Student: The target is a type II toxin-antitoxin system HicB family antitoxin from Burkholderiaceae, possibly one domain of it: MKYTRFKKRPGKQSHLQARRGPRENCTLSYPIDLTPHSNSTLFVTFADVPEATSVGDNEANAIVQALDALEAAVEIYFAEMRMIPLSSRATRGQCVVTLPALVTSKVLFANEMLRQG

The starting binder is a nanobody, numbered sequentially along its chain: QVKLEESGGGLVQAGGSLRLSCAASGRTDGIFIMGWFRQTPGKERELVAAINTVTGRTHYADSVKGRFTISRDNAKSTVYLQMNSLKPEDTAVYYCAAFDSRTHTEYWGPGTQVTVSS

Backbone model:
């Protein structure tokens, strides 16, 4: 049985790709704690953003409600011109709620503007 | 450290209305969610409605949507439950609850009886 050769492309990778500098984390994923109550009710708390505390009828619903609550809390920070807390690292096994990219960009921009005064 | 005081329960005919009140006092700065649970004998407490005390976002059990409305008065640290179109199935002890988001401590009122007669 004959070995089939795979031919390499004749061109070489001759262009240096500009290496981006160290990447800043452009994703804000906030750790949550789920506290069960009776009848599958779940309370969701955010250590970084306690204003986003929420509740749901089950785990999937609670996480959806938590994202909505987080976005609402962020809007309050915007309106009050307060530094929005950035996300902490999740501990092992901890769930996270991730802000949409557009909202993340607004948070980082607003915080930078407040830092500059 | 948080005390909850409920009022407004009683006896009402089916189709009628009641308004429950819950006043929170003490150290409430960690309380970001308050709500109402209800319990019938032999069953677990079930969530009826909840409100976030900062954002004003609300959550309702399916069984009460469109009939019950939770609201708050931040100046008085008070939440209300307006119960309209009451049914005999709404008969229960209603408990006000507050959840401290930082310590995960639950605070409960003593409960108020709501009885809906046919």
């Amino acid at each position: 049985m004959k070995y089939t050769r795979f031919k390499k492309r004749p061109g070489k990778q001759s262009h240096l790709q500009a290496r981006r500098g160290p990447r800043e984390n452009c994703t804000l994923s906030y750790p949550i704690d789920l506290t069960p109550h009776s009848n599958s009710t779940l309370f969701v708390t955010f250590a970084d953003v306690p204003e986003a505390t929420s509740v749901g009828d089950n785990e999937a619903n609670a996480i959806v409600q938590a994202l909505d609550a987080l976005e609402a809390a962020v809007e309050i920070y915007f309106a009050e011109m307060r530094m929005i807390p950035l996300s902490s690292r999740a501990t092992r096994g901890q769930c996270v709620v991730t802000l949409p990219a557009l909202v993340t960009s607004k948070v980082l921009f607003a915080n930078e503007m407040l830092r500059q005064g | 450290q948080v005390k909850l005081e409920e009022s407004g329960g009683g006896l009402v005919q089916a189709g009628g209305s009641l308004r429950l009140s819950c006043a929170a006092s003490g150290r409430t700065d960690g309380i970001f969610i308050m709500g109402w649970f209800r319990q019938t004998p032999g069953k677990e407490r079930e969530l009826v409605a909840a409100i976030n005390t900062v954002t004003g976002r609300t959550h309702y059990a399916d069984s009460v949507k469109g009939r019950f409305t939770i609201s708050r008065d931040n100046a008085k640290s008070t939440v209300y439950l307006q119960m309209n179109s009451l049914k005999p199935e709404d008969t229960a002890v209603y408990y006000c609850a507050a959840f401290d988001s930082r310590t995960h401590t639950e605070y409960w009122g003593p409960g108020t009886q709501v009885t809906v007669s046919s």

Where does it sit?

Tutor: Across target strands carrying D33, H37, F43, T45 and V55, loop residues P50 to T53, and a helix bearing D68, A69, A72, A73 and I76. All structures and binding effects here are computed, not measured.

Student: Binder E106, in CDR3, hydrogen-bonds to target H37. Should I expect E106T to leave binding intact, or change it?

Tutor: Change it, much for the worse: no reliable pose is predicted. Threonine is probably too short to reach H37.

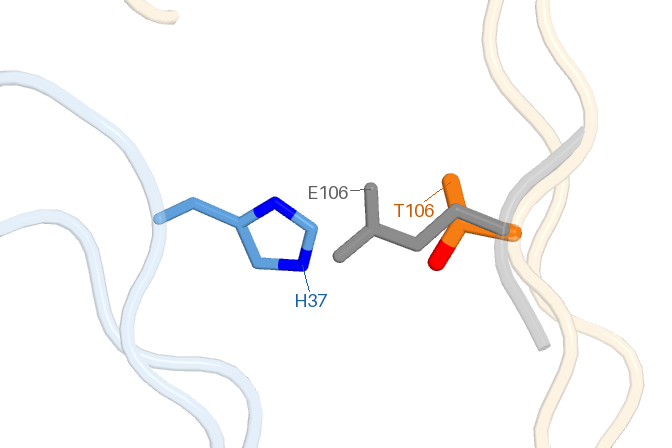
E106T overlaid on the parent's pose near H37, with the old side chain gray, the new orange and the target blue. Only one of the repeated predictions is pictured each time, with dashes for its possible hydrogen bonds; the text follows the consensus of the predictions, so the two can differ.

Student: In CDR1, F32 touches target P50 and E51, and I33 touches F43 and T53 to V55. CDR2's R57 salt-bridges target D68. How does F32Y+I33L+R57I affect the bound state?

Tutor: It is predicted to be severely destabilised, with no dependable pose. This mutant cannot separate the three mutations.

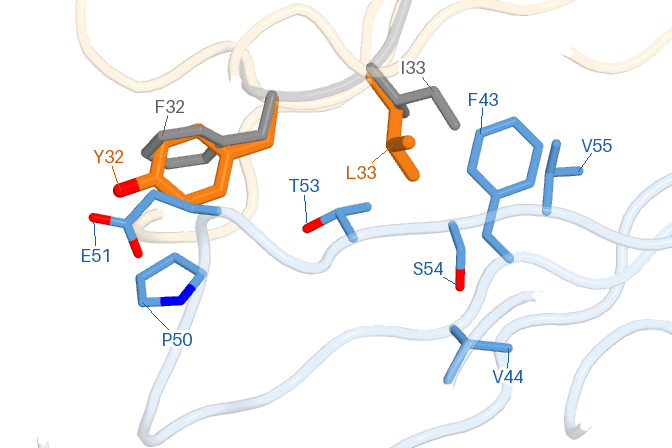
I33L and F32Y overlaid on the parent's pose, near target F43, P50, E51 and V55.

Student: Would swapping the parent for F32M, beside target P50 and E51, improve our hit?

Tutor: No, it's a lateral change in the predictions, so the parent stays. Methionine keeps P50 but loses E51, suggesting a flexible hydrophobic side chain suffices.

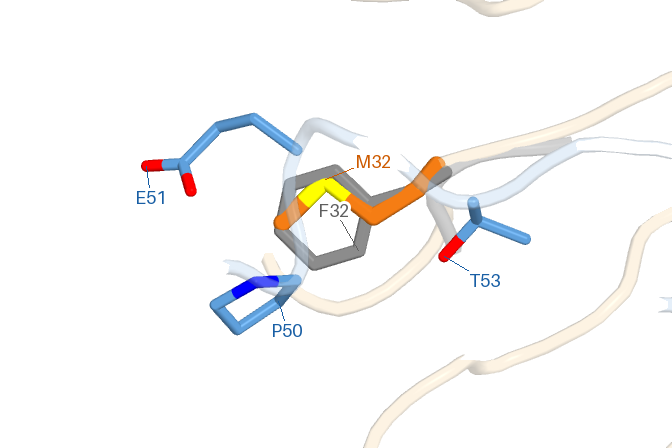
F32M beside target P50, E51 and T53.

Student: Besides its salt bridge, R57 rests against target A69 and A72. Should I expect R57G to change binding?

Tutor: Yes, predictions turn far worse and give no trustworthy pose. Glycine removes the whole side chain and may loosen CDR2, so the charge need not be the cause.

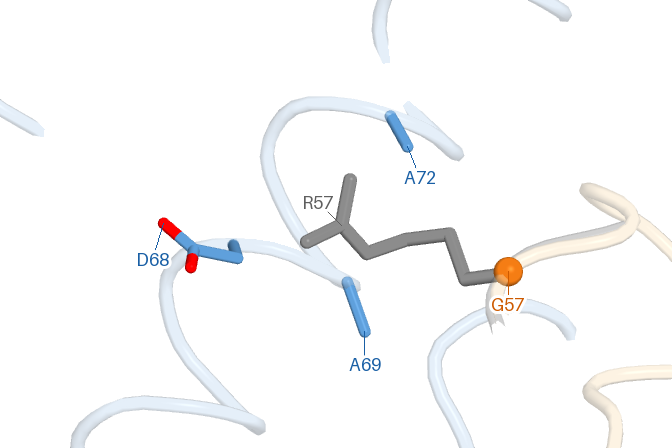
R57G overlaid on the parent's pose, facing target D68, A69 and A72.

Student: What does I33L alone, on the target's patch of F43, T53, S54 and V55, do to the bound state?

Tutor: The model stabilises it, making this the parent. Leucine keeps all but S54, and its branching may fit this largely hydrophobic patch better. The earlier triple's setback therefore probably involves F32Y or R57I.

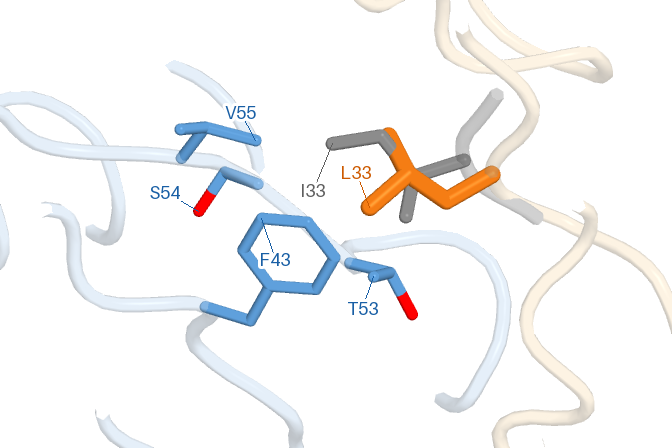
I33L against target F43, T53, S54 and V55.

Student: CDR3's R102 leans on target P50. Would R102L improve our hit?

Tutor: No, the predicted change is lateral, and we keep the parent. Leucine also touches P50, so the charge seems dispensable.

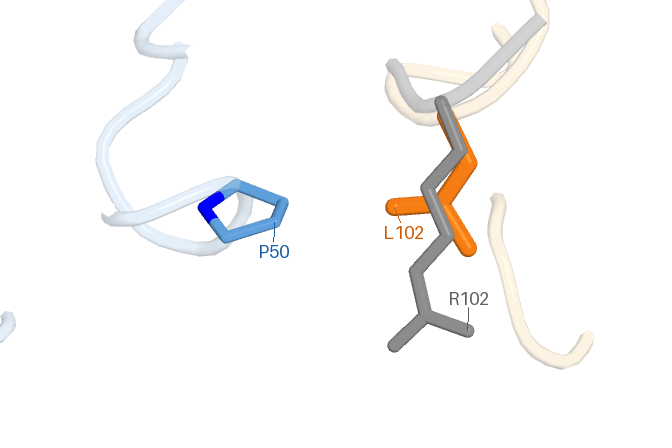
R102L beside target P50.

Student: CDR2's T55 touches target A72 and A73, R102 touches P50, and CDR3's H104 grazes D33 and T45. Should I expect T55I+R102Y+H104K to change binding?

Tutor: Yes, for the better by prediction, and all three carry forward. I55 adds A69 and I76, Y102 retains P50, and K104 salt-bridges D33. Covering a hydrophobic helix face and pairing charges could both help, but neither is isolated.

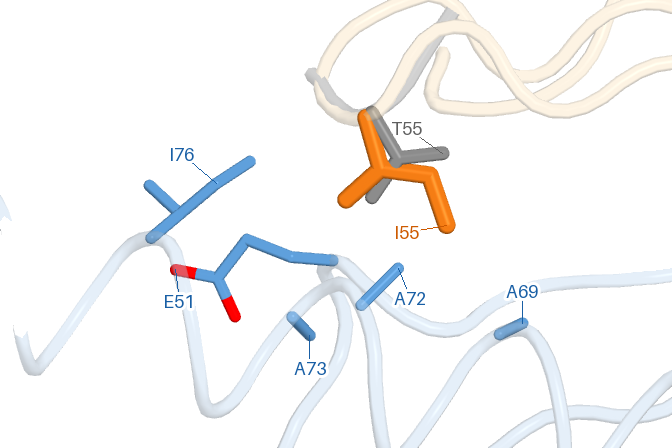
T55I among target A69, A72, A73 and I76.

Student: L33 covers the target's F43 patch, CDR2's N52 hydrogen-bonds to the backbone of target E51 and T53, and Y102 touches P50. How would you characterise L33F+N52D+Y102K?

Tutor: The modelled complex is greatly destabilised. F33 loses F43 and D52 has no lasting contact, while K102 still touches P50. Either loss could matter.

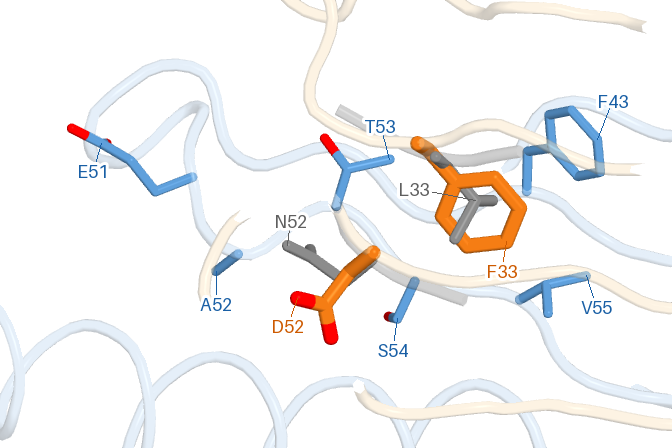
L33F and N52D near target F43, E51, T53 and V55.

Student: R57 still salt-bridges target D68. Would R57N improve our hit?

Tutor: No, it is computed to be about level, and the parent stands. Asparagine only brushes D68, A69 and A72, so this parent apparently manages without the salt bridge.

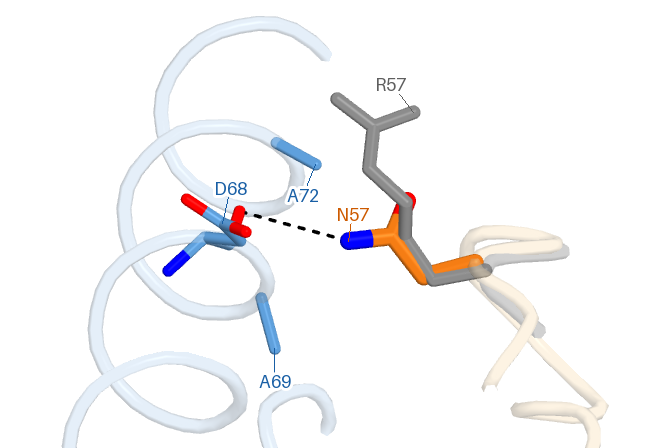
R57N facing target D68, A69 and A72.

Student: CDR1's D29 has no persistent target contact. Should I expect D29S to leave binding intact?

Tutor: Yes, predicted binding holds, and the parent is unchanged. Serine likewise makes no lasting contact, which probably explains it.

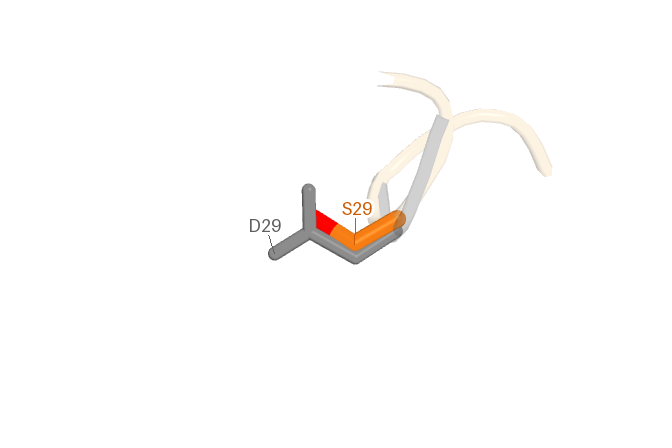
D29S, with no target residue near enough to draw.

Student: F32 touches target P50 and E51, CDR3's S101 hydrogen-bonds to T53, and K104 pairs with D33. What is the impact of F32N+S101Y+K104E?

Tutor: The bound state is destabilised in the model. N32 hydrogen-bonds to T53 and the P50 backbone, Y101 trades its T53 bond for P50 packing, and E104 loses contact. An acid near D33 is a plausible culprit, though unproven.

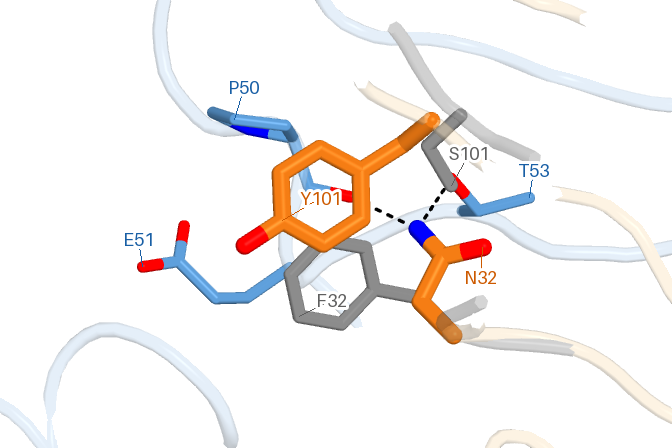
F32N and S101Y near target P50, E51 and T53, with the old binder overlaid on the new pose.

Student: CDR2's V54 lies against target E51. Would V54T improve our hit?

Tutor: No, the prediction is level, so valine stays. Threonine keeps the E51 contact, suggesting polarity is tolerated here.

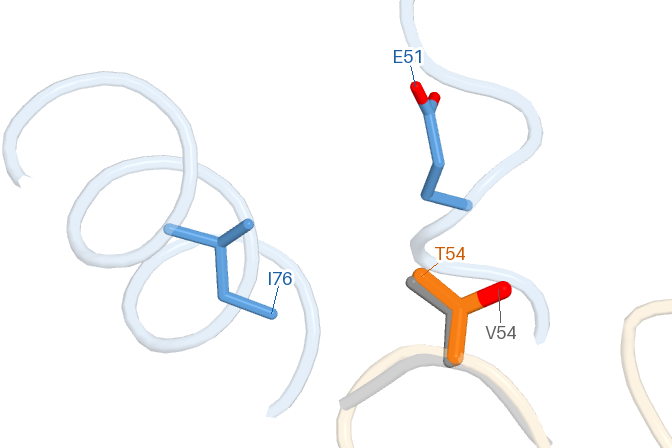
V54T near target E51 and I76.

Student: F32 sits on target P50 and E51, R57 pairs with D68, and E106 contacts H37 and F43. Should I expect F32Y+R57S+E106M to change binding?

Tutor: Yes, much for the worse, with no credible pose predicted. All three positions have featured in earlier collapses, so blame remains unassigned.

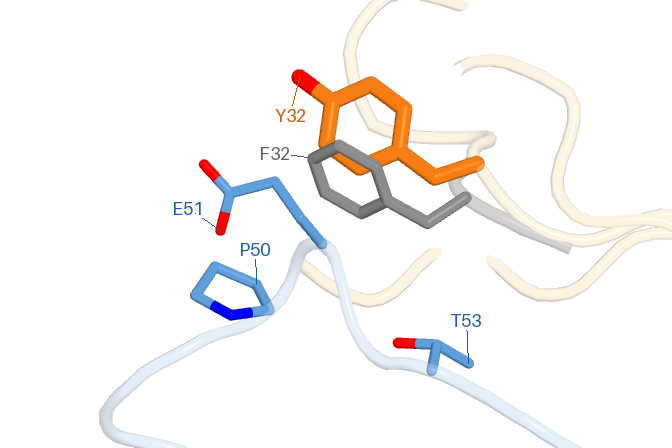
F32Y overlaid on the parent's pose, near target P50, E51 and T53.

Student: CDR3's F99 packs against target T35, F43, T45 and T53. How does F99L affect the bound state?

Tutor: It is predicted to be stabilised, giving a new parent. Leucine only skims F43, T45 and T53, so its own contacts don't explain the gain. Perhaps less bulk lets CDR3 settle: S101 now reaches target P50, and K104 reaches T45.

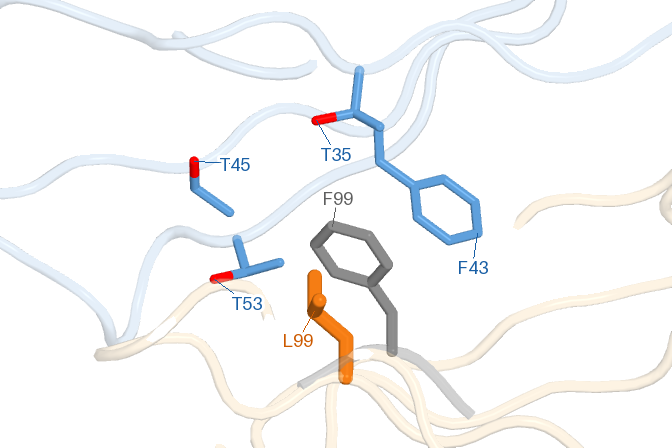
F99L near target T35, F43, T45 and T53.

Student: N52 still bonds to the backbone of target E51 and T53. Would N52D alone improve our hit?

Tutor: No, it's a major predicted setback, leaving no convincing pose. Aspartate cannot donate hydrogen bonds as the amide does, and brings negative charge near E51. That may also explain the earlier triple containing it.

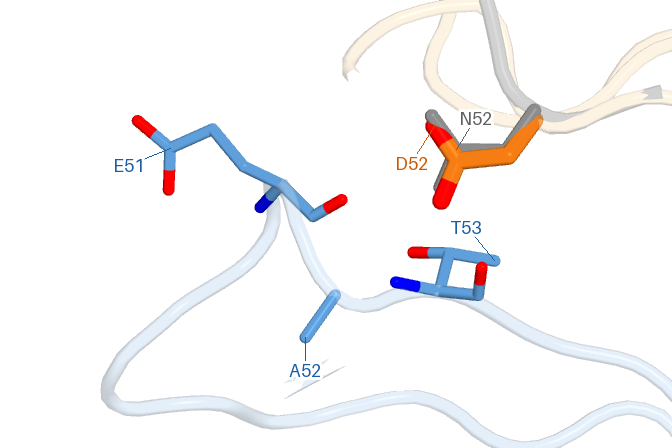
N52D overlaid on the parent's pose, beside target E51, A52 and T53.

Student: V54 touches target E51. Should I expect V54K to leave binding intact?

Tutor: Yes, expected binding is about the same, and the parent stays. Lysine keeps E51, adds I76 and salt-bridges E80, but nears the positive R82, which may cancel any benefit.

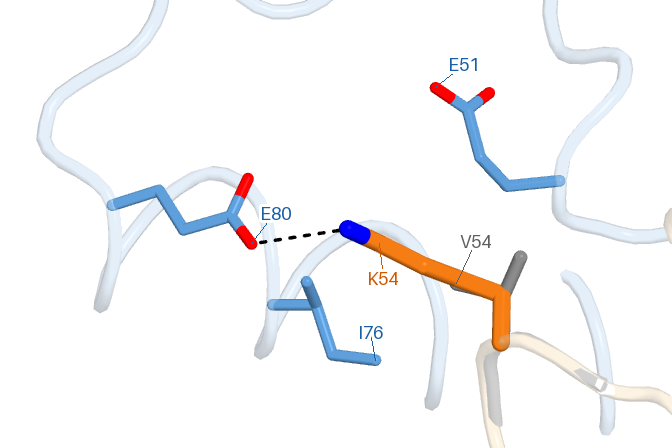
V54K near target E51, I76 and E80.

Student: Which design is best overall?

Tutor: The one with I33L+T55I+F99L+R102Y+H104K, predicted to bind far better than the start, with a confident interface: QVKLEESGGGLVQAGGSLRLSCAASGRTDGIFLMGWFRQTPGKERELVAAINTVIGRTHYADSVKGRFTISRDNAKSTVYLQMNSLKPEDTAVYYCAALDSYTKTEYWGPGTQVTVSS

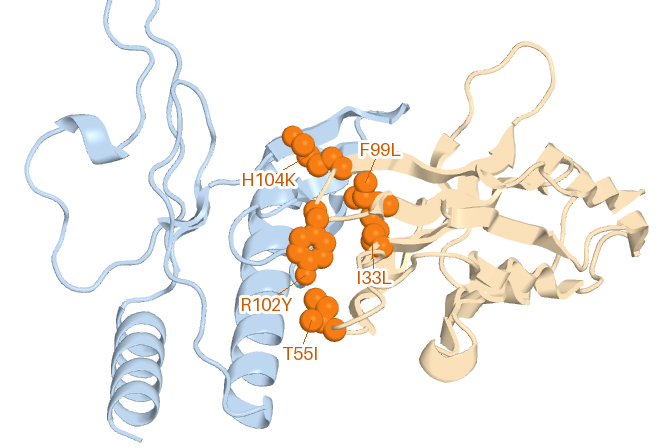
The final complex, with the target pale blue, the binder pale orange and the mutated side chains as orange spheres.

Student: What does this target want from a binder?

Tutor: The predictions favor an amide at binder position 52 for the target's E51 and T53 backbone, glutamate at 106 for H37, and leucines at 33 and 99 near F43. They also favor, as a package, isoleucine at 55 on the helix, tyrosine at 102 on P50, and lysine at 104 opposite D33. Position 32 accepts phenylalanine or methionine, 29 and 54 look forgiving, and 57 tolerates asparagine. They argue against aspartate at 52, threonine at 106 and glycine at 57. Tyrosine at 32, phenylalanine at 33 and glutamate at 104 are suspect too, though they appear only in combinations.